Mutations in a nanobody against a MoaD/ThiS family protein

The target was a MoaD/ThiS family protein from Actinomycetota: MDIPVRLGAGLSRLIGRSQFVVDLPPDATVEDLITFLEDSYPSLASGATRALTVVDGRQVGRTQALSEGEQVSLLLPAAGG

The starting binder was a 118-residue nanobody (VHH): QVQLVESGGGLVQAGGSLRLSCAASGSIDSNYIMGWYRQAPGKERELVAAIYLGRRIKYYADSVKGRFTISRDNAKNTVYLQMNSLKPEDTAVYYCAAKRQRALGFYWGQGTQVTVSS

A model of the two together, with the target as the first chain:
Amino acid sequence: MDIPVRLGAGLSRLIGRSQFVVDLPPDATVEDLITFLEDSYPSLASGATRALTVVDGRQVGRTQALSEGEQVSLLLPAAGG
Amino acid sequence: QVQLVESGGGLVQAGGSLRLSCAASGSIDSNYIMGWYRQAPGKERELVAAIYLGRRIKYYADSVKGRFTISRDNAKNTVYLQMNSLKPEDTAVYYCAAKRQRALGFYWGQGTQVTVSS
């Protein structure tokens, strides 16, 4: 399933992109997505772990399963540092 | 110890297709991610597509989604990039890269030139 991903400004600055698509198997979770992104872009490792995950307007945890048709946003908390 | 060898680059007209191959040898297994990066003159190297070897998880840059397909042959430790509907802006050196999950650095191939003329 294709999951569109949007990164908030804090994360997008680290890799030079704000959106892309990840093709995930059935029953893949937010954790699977984040881990794959960290492996694809090592510069995200500390940021992506601290990000809030929003799916279709709702904040979700890392164990949340993803479904076809959903879009994921990863947002750093404002205090970033 | 991972070695990567790219092949399949060349000169092609806009709208054409190429298939890149990357053969991996050495201590590579299902805990690796492999992918294709490209670098045009004067630009930074950018991730084009990536795939885990042990799971069906793939990434595509927006600029290539729907035109490029990354795939793997489990039996041969080989990853392919099928590039369709090529555009002049796809012109770059394409590098194969591999990294073990959670490692900090990539192994890199030597690169293969792709040139798309109008």

The site spanned a target strand from Gln19 to Leu24, a helix bearing Asp32, Thr35, Phe36, Asp39, Ser40 and Pro42, and nearby residues including Arg17, Pro25 and Tyr41. The binder's CDR2 and adjoining framework lay along the strand and against Phe36, while CDR3 met the helix around Asp39. Residues are numbered sequentially along each chain, not by an antibody scheme. All structures and outcomes here were computed, not measured. Each trial altered the reference, meaning the best design up to that point, and was compared with it.

The first trial, F106I, replaced a CDR3 phenylalanine that rested on the target's Pro42. Binding was computed to be weaker. The complex could not be placed with confidence, so the new contacts were unknown. Aromatic rings stack well on proline, and a shorter, branched isoleucine may have covered it poorly.

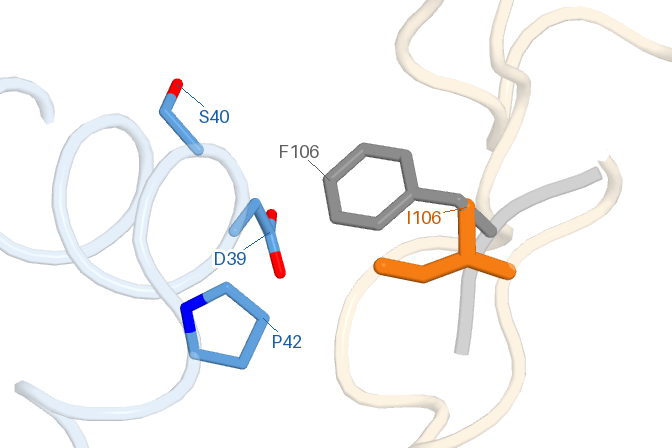
F106I beside the target's Asp39, Ser40 and Pro42, with the old side chain gray, the new one orange and target residues blue. Only one of the repeated predictions is pictured each time, with dashes for its possible hydrogen bonds; some don't hold up in repeat predictions, and the text doesn't count them.

Trial 2 combined I57F in CDR2 with K99A, Q101R and R102G in CDR3. Ile57 had packed against the target's Leu24, Pro25 and Phe36. The other three had all touched Asp39, Lys99 through a salt bridge and Arg102 through its backbone. Placed in the reference, the set shifted predicted binding sharply for the worse, and no reliable structure emerged. Removing the lysine's charge or crowding position 57 could have hurt, but no single mutation could be blamed.

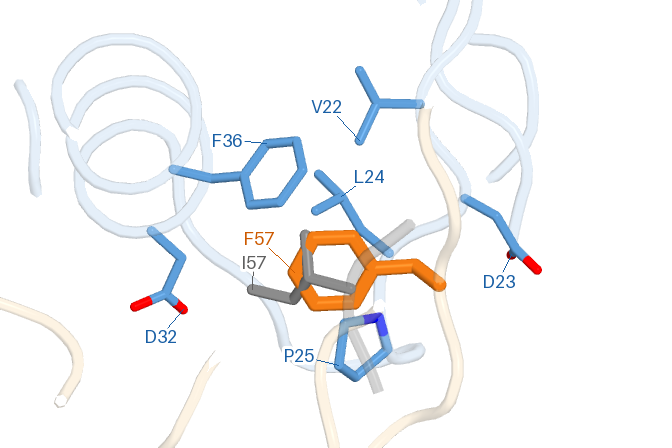
I57F with the target's Val22 to Pro25, Asp32 and Phe36.

Trial 3 made K99R, at the lysine that paired with the target's Asp39 and lay against Pro42. The model indicated a weaker interface and gave no dependable binding geometry. Since the positive charge was preserved, the broader guanidinium group may simply have fitted this spot less well than lysine's compact amine.

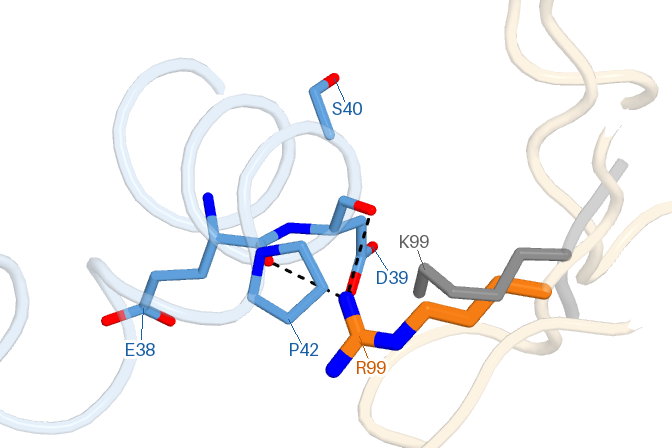
K99R near the target's Glu38, Asp39, Ser40 and Pro42.

In trial 4, K58M changed a CDR2 residue whose backbone hydrogen-bonded to the backbone of the target's Asp23. Per the model, binding improved, and this design became the reference. Met58 kept that bond and also packed against Asp23. The lysine had formed no salt bridge despite the neighboring acid, so methionine probably added contact surface at little cost.

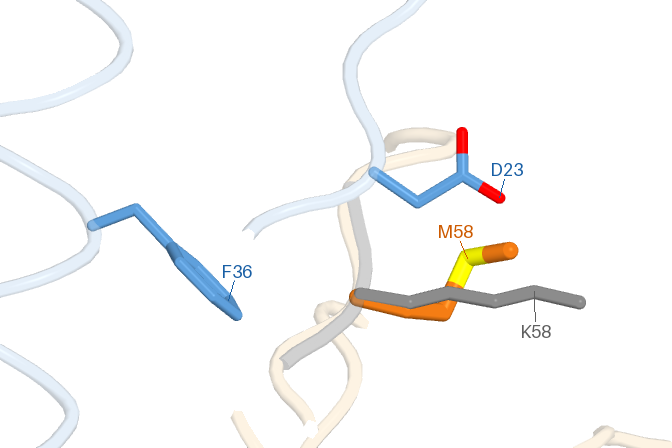
K58M with the target's Asp23 and Phe36.

Trial 5 made R56P, in CDR2, where the arginine formed a salt bridge with the target's Asp23. The binder bearing it was predicted to engage the target far less tightly than the reference. Pro56 lay against the target's Pro25 instead. In this background, that small nonpolar contact apparently did not make up for the lost charge pair.

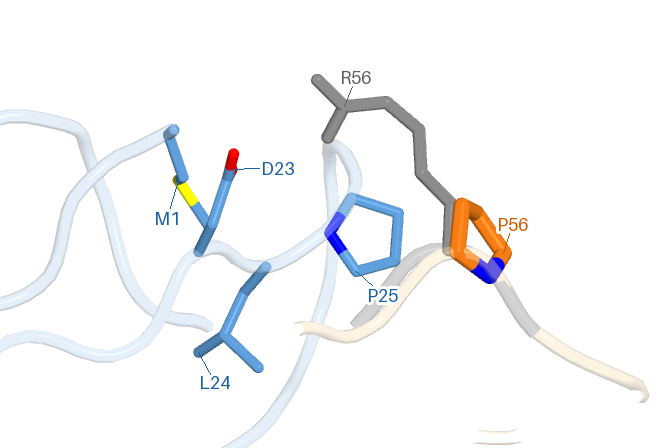
R56P with the target's Met1, Asp23, Leu24 and Pro25.

Trial 6 brought together Y52H, R56P and Y59V in CDR2 and G105D in CDR3. Tyr52 had touched the target's Phe36 and hydrogen-bonded to Asp39, and Arg56 had paired with Asp23. Tyr59 had hydrogen-bonded to Arg17 and Tyr41 while packing on Phe20, Phe36 and Tyr41. Gly105 had no lasting contact. Computed binding was tighter, and all four mutations were carried forward.

His52 kept only the Phe36 contact, Pro56 met Pro25, Val59 sat against Phe20, Val22 and Phe36, and Asp105 stayed off the target. Elsewhere, the binder's Leu47 traded its hydrogen bond to Arg17 for packing on Phe20, Asp62 gained a backbone bond with Gln19, and Gln101 slipped away from Asp39. A smaller residue at 59 may have let the binder settle closer along the strand, though no mutation could be credited individually. R56P, so costly alone, evidently depended on its company.

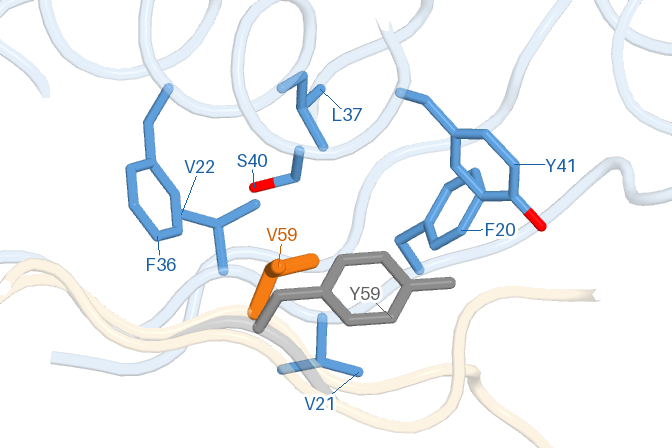
Y59V with the target's Phe20 to Val22, Phe36, Leu37, Ser40 and Tyr41.

Trial 7 made I33H, at a CDR1 residue lying against the target's Phe36 and Asp39. In the reference, it shifted modelled binding strongly downward. His33 retained both contacts and added a hydrogen bond to the Asp39 backbone, and Gln101 reached Thr35. However, the binder lost the contacts of Leu47 with Phe20 and Phe106 with Ser40, along with the Asp62 backbone bond to Gln19. The polar ring seemed to disturb the wider fit more than its hydrogen bond could repay.

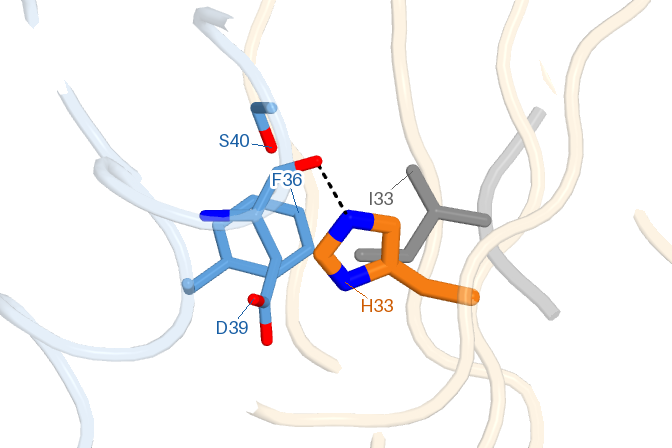
I33H with the target's Phe36, Asp39 and Ser40.

In trial 8, L104I altered a CDR3 residue that only grazed the target's Pro42. The model left the interface about as strong as before, and the reference stood. Isoleucine made the same faint contact, suggesting that branching mattered little at this edge.

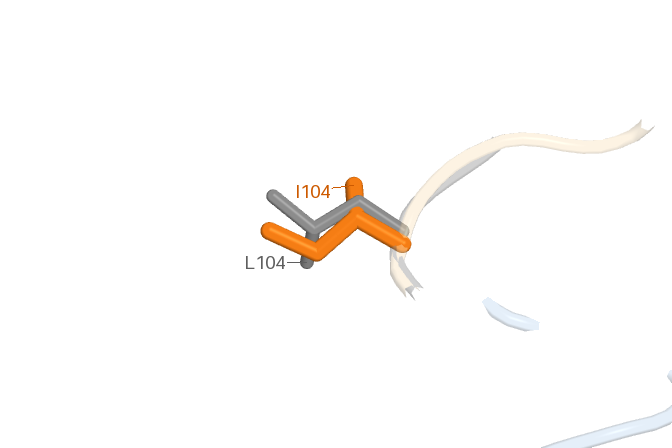
L104I, with no target residue close enough to be drawn.

Trial 9, P56L, replaced the proline resting on the target's Pro25. Predicted binding moved downward. Leu56 merely brushed Asp23, Leu24 and Pro25, and the backbone bond between the binder's Asp62 and Gln19 disappeared. In this version of CDR2, proline's rigid ring may have held a shape that a flexible leucine could not.

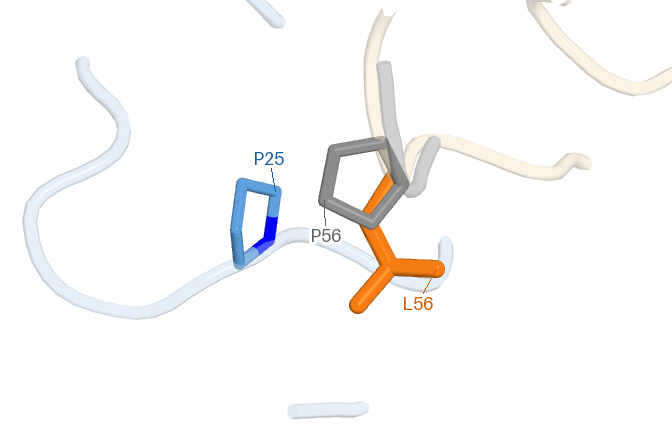
P56L beside the target's Pro25.

Trial 10 combined I33L, I57P, V59L and F106Y. The binder's Ile33, Ile57 and Val59 had all packed on the target's Phe36, and Phe106 had covered Ser40 and Pro42. This binder was expected to hold the target much less tightly, and its position was unresolved. Reshaping so much of the surface around Phe36, with a proline next to the paired backbone, was a plausible cause, but the effects could not be separated.

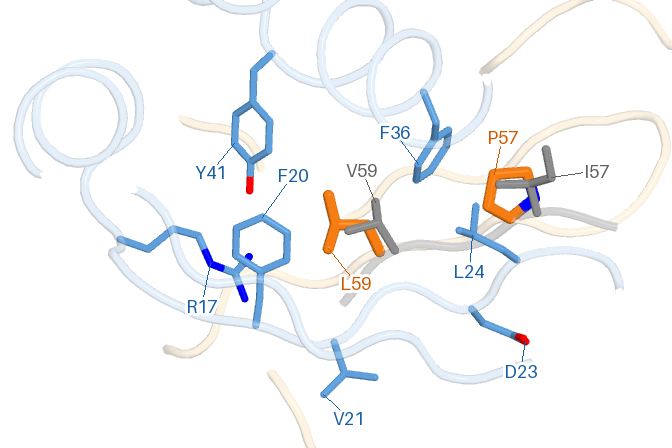
V59L and I57P with the target's Arg17, Phe20, Val21, Asp23, Leu24, Phe36 and Tyr41.

Trial 11 restored three starting residues through P56R, M58K and V59Y, and added Q101G. Pro56 had touched the target's Pro25, Met58 had lain along Asp23, and Val59 had met Phe20, Val22 and Phe36. Gln101 had scarcely reached Asp39. The computation gave far weaker binding, with no trustworthy arrangement of the complex. The original residues may have suited the retained His52 and Asp105 poorly, or glycine may have loosened CDR3.

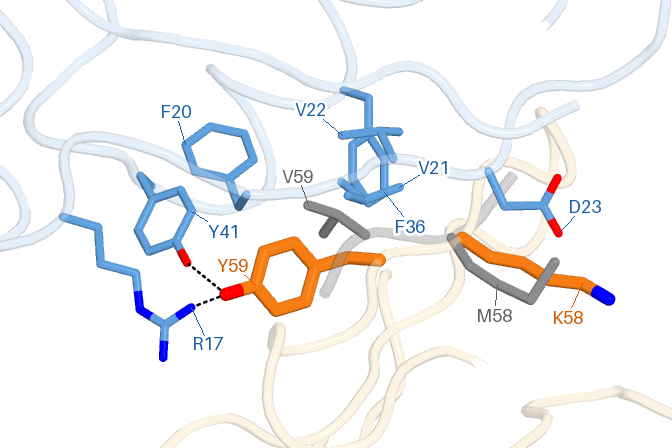
V59Y and M58K with the target's Arg17, Phe20 to Asp23, Phe36 and Tyr41.

Trial 12 made Q101R, at the CDR3 glutamine on the fringe of the target's Asp39. It shifted predicted binding favorably and joined the reference. Arg101 packed against Asp39, formed a salt bridge with it and hydrogen-bonded to Thr35, while the binder's Ala50 came into contact with Phe36. Arginine's length and charge probably let it reach an acidic surface that glutamine had hardly used. Its presence in trial 2 showed how a group result can hide a useful mutation.

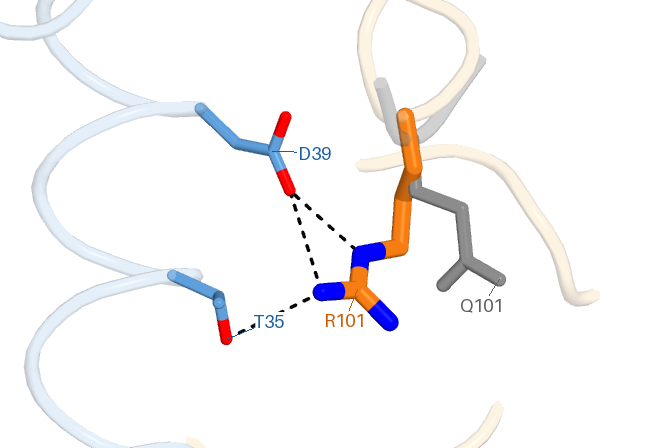
Q101R with the target's Thr35 and Asp39.

In trial 13, R55W replaced the CDR2 arginine paired with the target's Asp32. The model pointed to a weakened interface. Trp55 spread over Pro25, Ala28 and Asp32, and Ile57 traded Pro25 for Val22, but the contact of Ala50 with Phe36 and the backbone bond of Asp62 with Gln19 were lost. Added bulk appeared to be a poor substitute for the salt bridge.

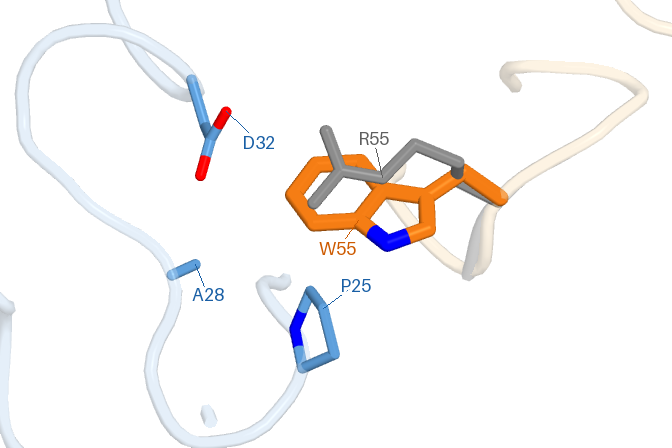
R55W with the target's Pro25, Ala28 and Asp32.

Trial 14 combined I51V, V59I, R102Y and F106M. Ile51 had skimmed the target's Phe36, and Val59 had packed on Phe20, Val22 and Phe36. Arg102 had bonded to Asp39 through its backbone, and Phe106 had covered Ser40 and Pro42. Per the model, binding fell steeply. The first three positions kept their contacts, but Met106 left Ser40 and Pro42 and only brushed Asp39. The binder's Leu47 also lost its packing on Phe20 and its bond to Tyr41, and Ala50 left Phe36. Losing the ring at 106 may have contributed, as in trial 1, though it was not isolated here.

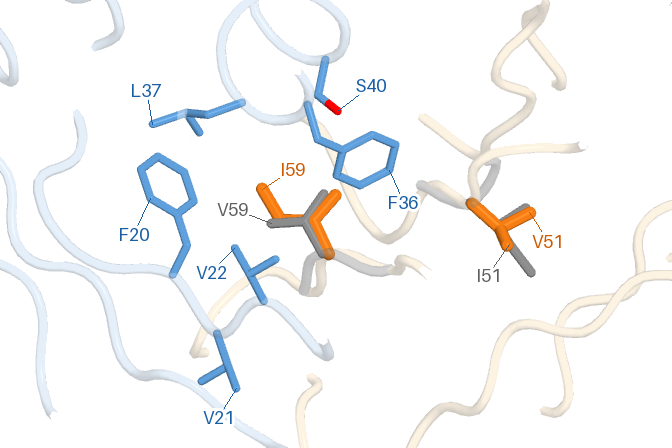
V59I and I51V with the target's Phe20 to Val22, Phe36, Leu37 and Ser40.

Trial 15 made Y32W, at a CDR1 tyrosine with no persistent target contact. The resulting binder was predicted to engage about as tightly as the reference, which was kept. Trp32 also stayed clear of the target, probably explaining the indifference.

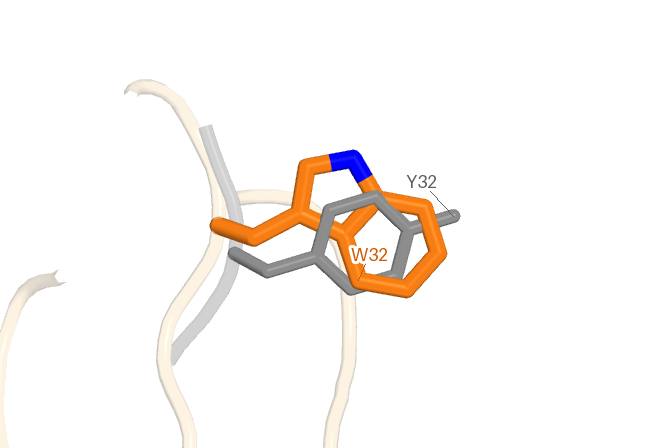
Y32W, with no target residue near enough to be shown.

Trial 16, I57L, changed the isoleucine set against the target's Leu24, Pro25 and Phe36. Computed binding was weaker. Leu57 touched the same residues, but the binder's Ala50 lost Phe36. The contacts explained little, although the different branching may have subtly altered the fit.

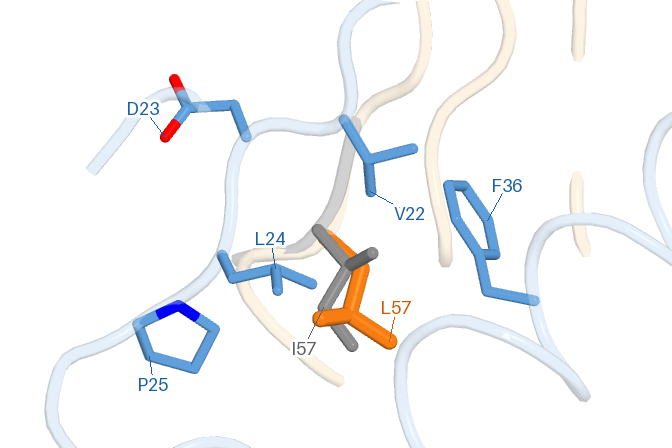
I57L with the target's Val22 to Pro25 and Phe36.

Trial 17 made I57V, at the same isoleucine between the target's Leu24, Pro25 and Phe36. Placed in the reference, it shifted modelled binding unfavorably. Val57 no longer reached Pro25, and Ala50 again parted from Phe36. Taken with the leucine result, this suggested that both the length and the branching of isoleucine mattered.

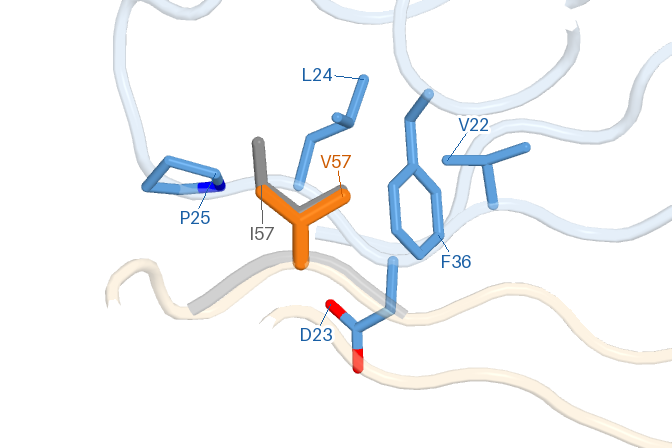
I57V with the target's Val22 to Pro25 and Phe36.

The best design overall came from trial 12 and carried Y52H, R56P, K58M, Y59V, Q101R and G105D. It was predicted to bind far better than the start, with a confidently modelled interface.

Its sequence was: QVQLVESGGGLVQAGGSLRLSCAASGSIDSNYIMGWYRQAPGKERELVAAIHLGRPIMVYADSVKGRFTISRDNAKNTVYLQMNSLKPEDTAVYYCAAKRRRALDFYWGQGTQVTVSS

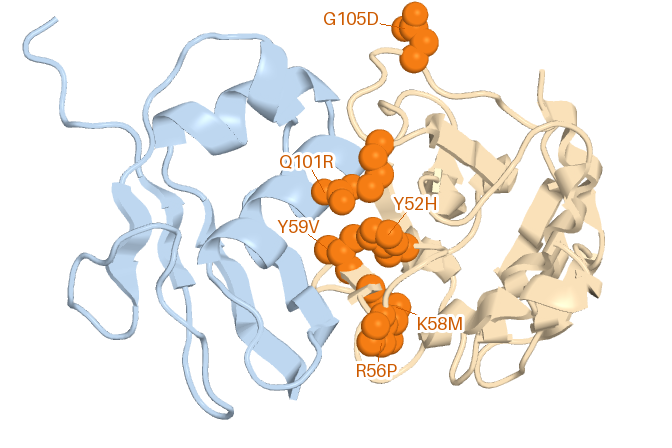
The final complex, with the target pale blue, the binder pale orange and side chains that differ from the start as orange spheres.

Against this target, the predictions favored a close, largely nonpolar fit around Phe36, supplied by the binder's Ile33, Ala50, His52, Ile57 and Val59. Isoleucine was preferred at 57 over even its nearest relatives, while His52, Pro56 and Val59 were supported as a group. Along the target strand, the favored design paired the backbones of Met58, Tyr60 and Asp62 with Asp23, Val21 and Gln19, and methionine served better than lysine at 58. Positive side chains suited the target's acids, with Arg55 facing Asp32, Lys99 and Arg101 facing Asp39, and Lys65 facing Asp2. Phenylalanine at 106 was the preferred cover for Pro42.

The predictions argued against histidine at 33, tryptophan at 55, arginine at 99, nonaromatic residues at 106, and either introducing Pro56 alone or exchanging it for leucine once its partners were in place. The conservative changes tried at the peripheral positions 32 and 104 offered no predicted gain.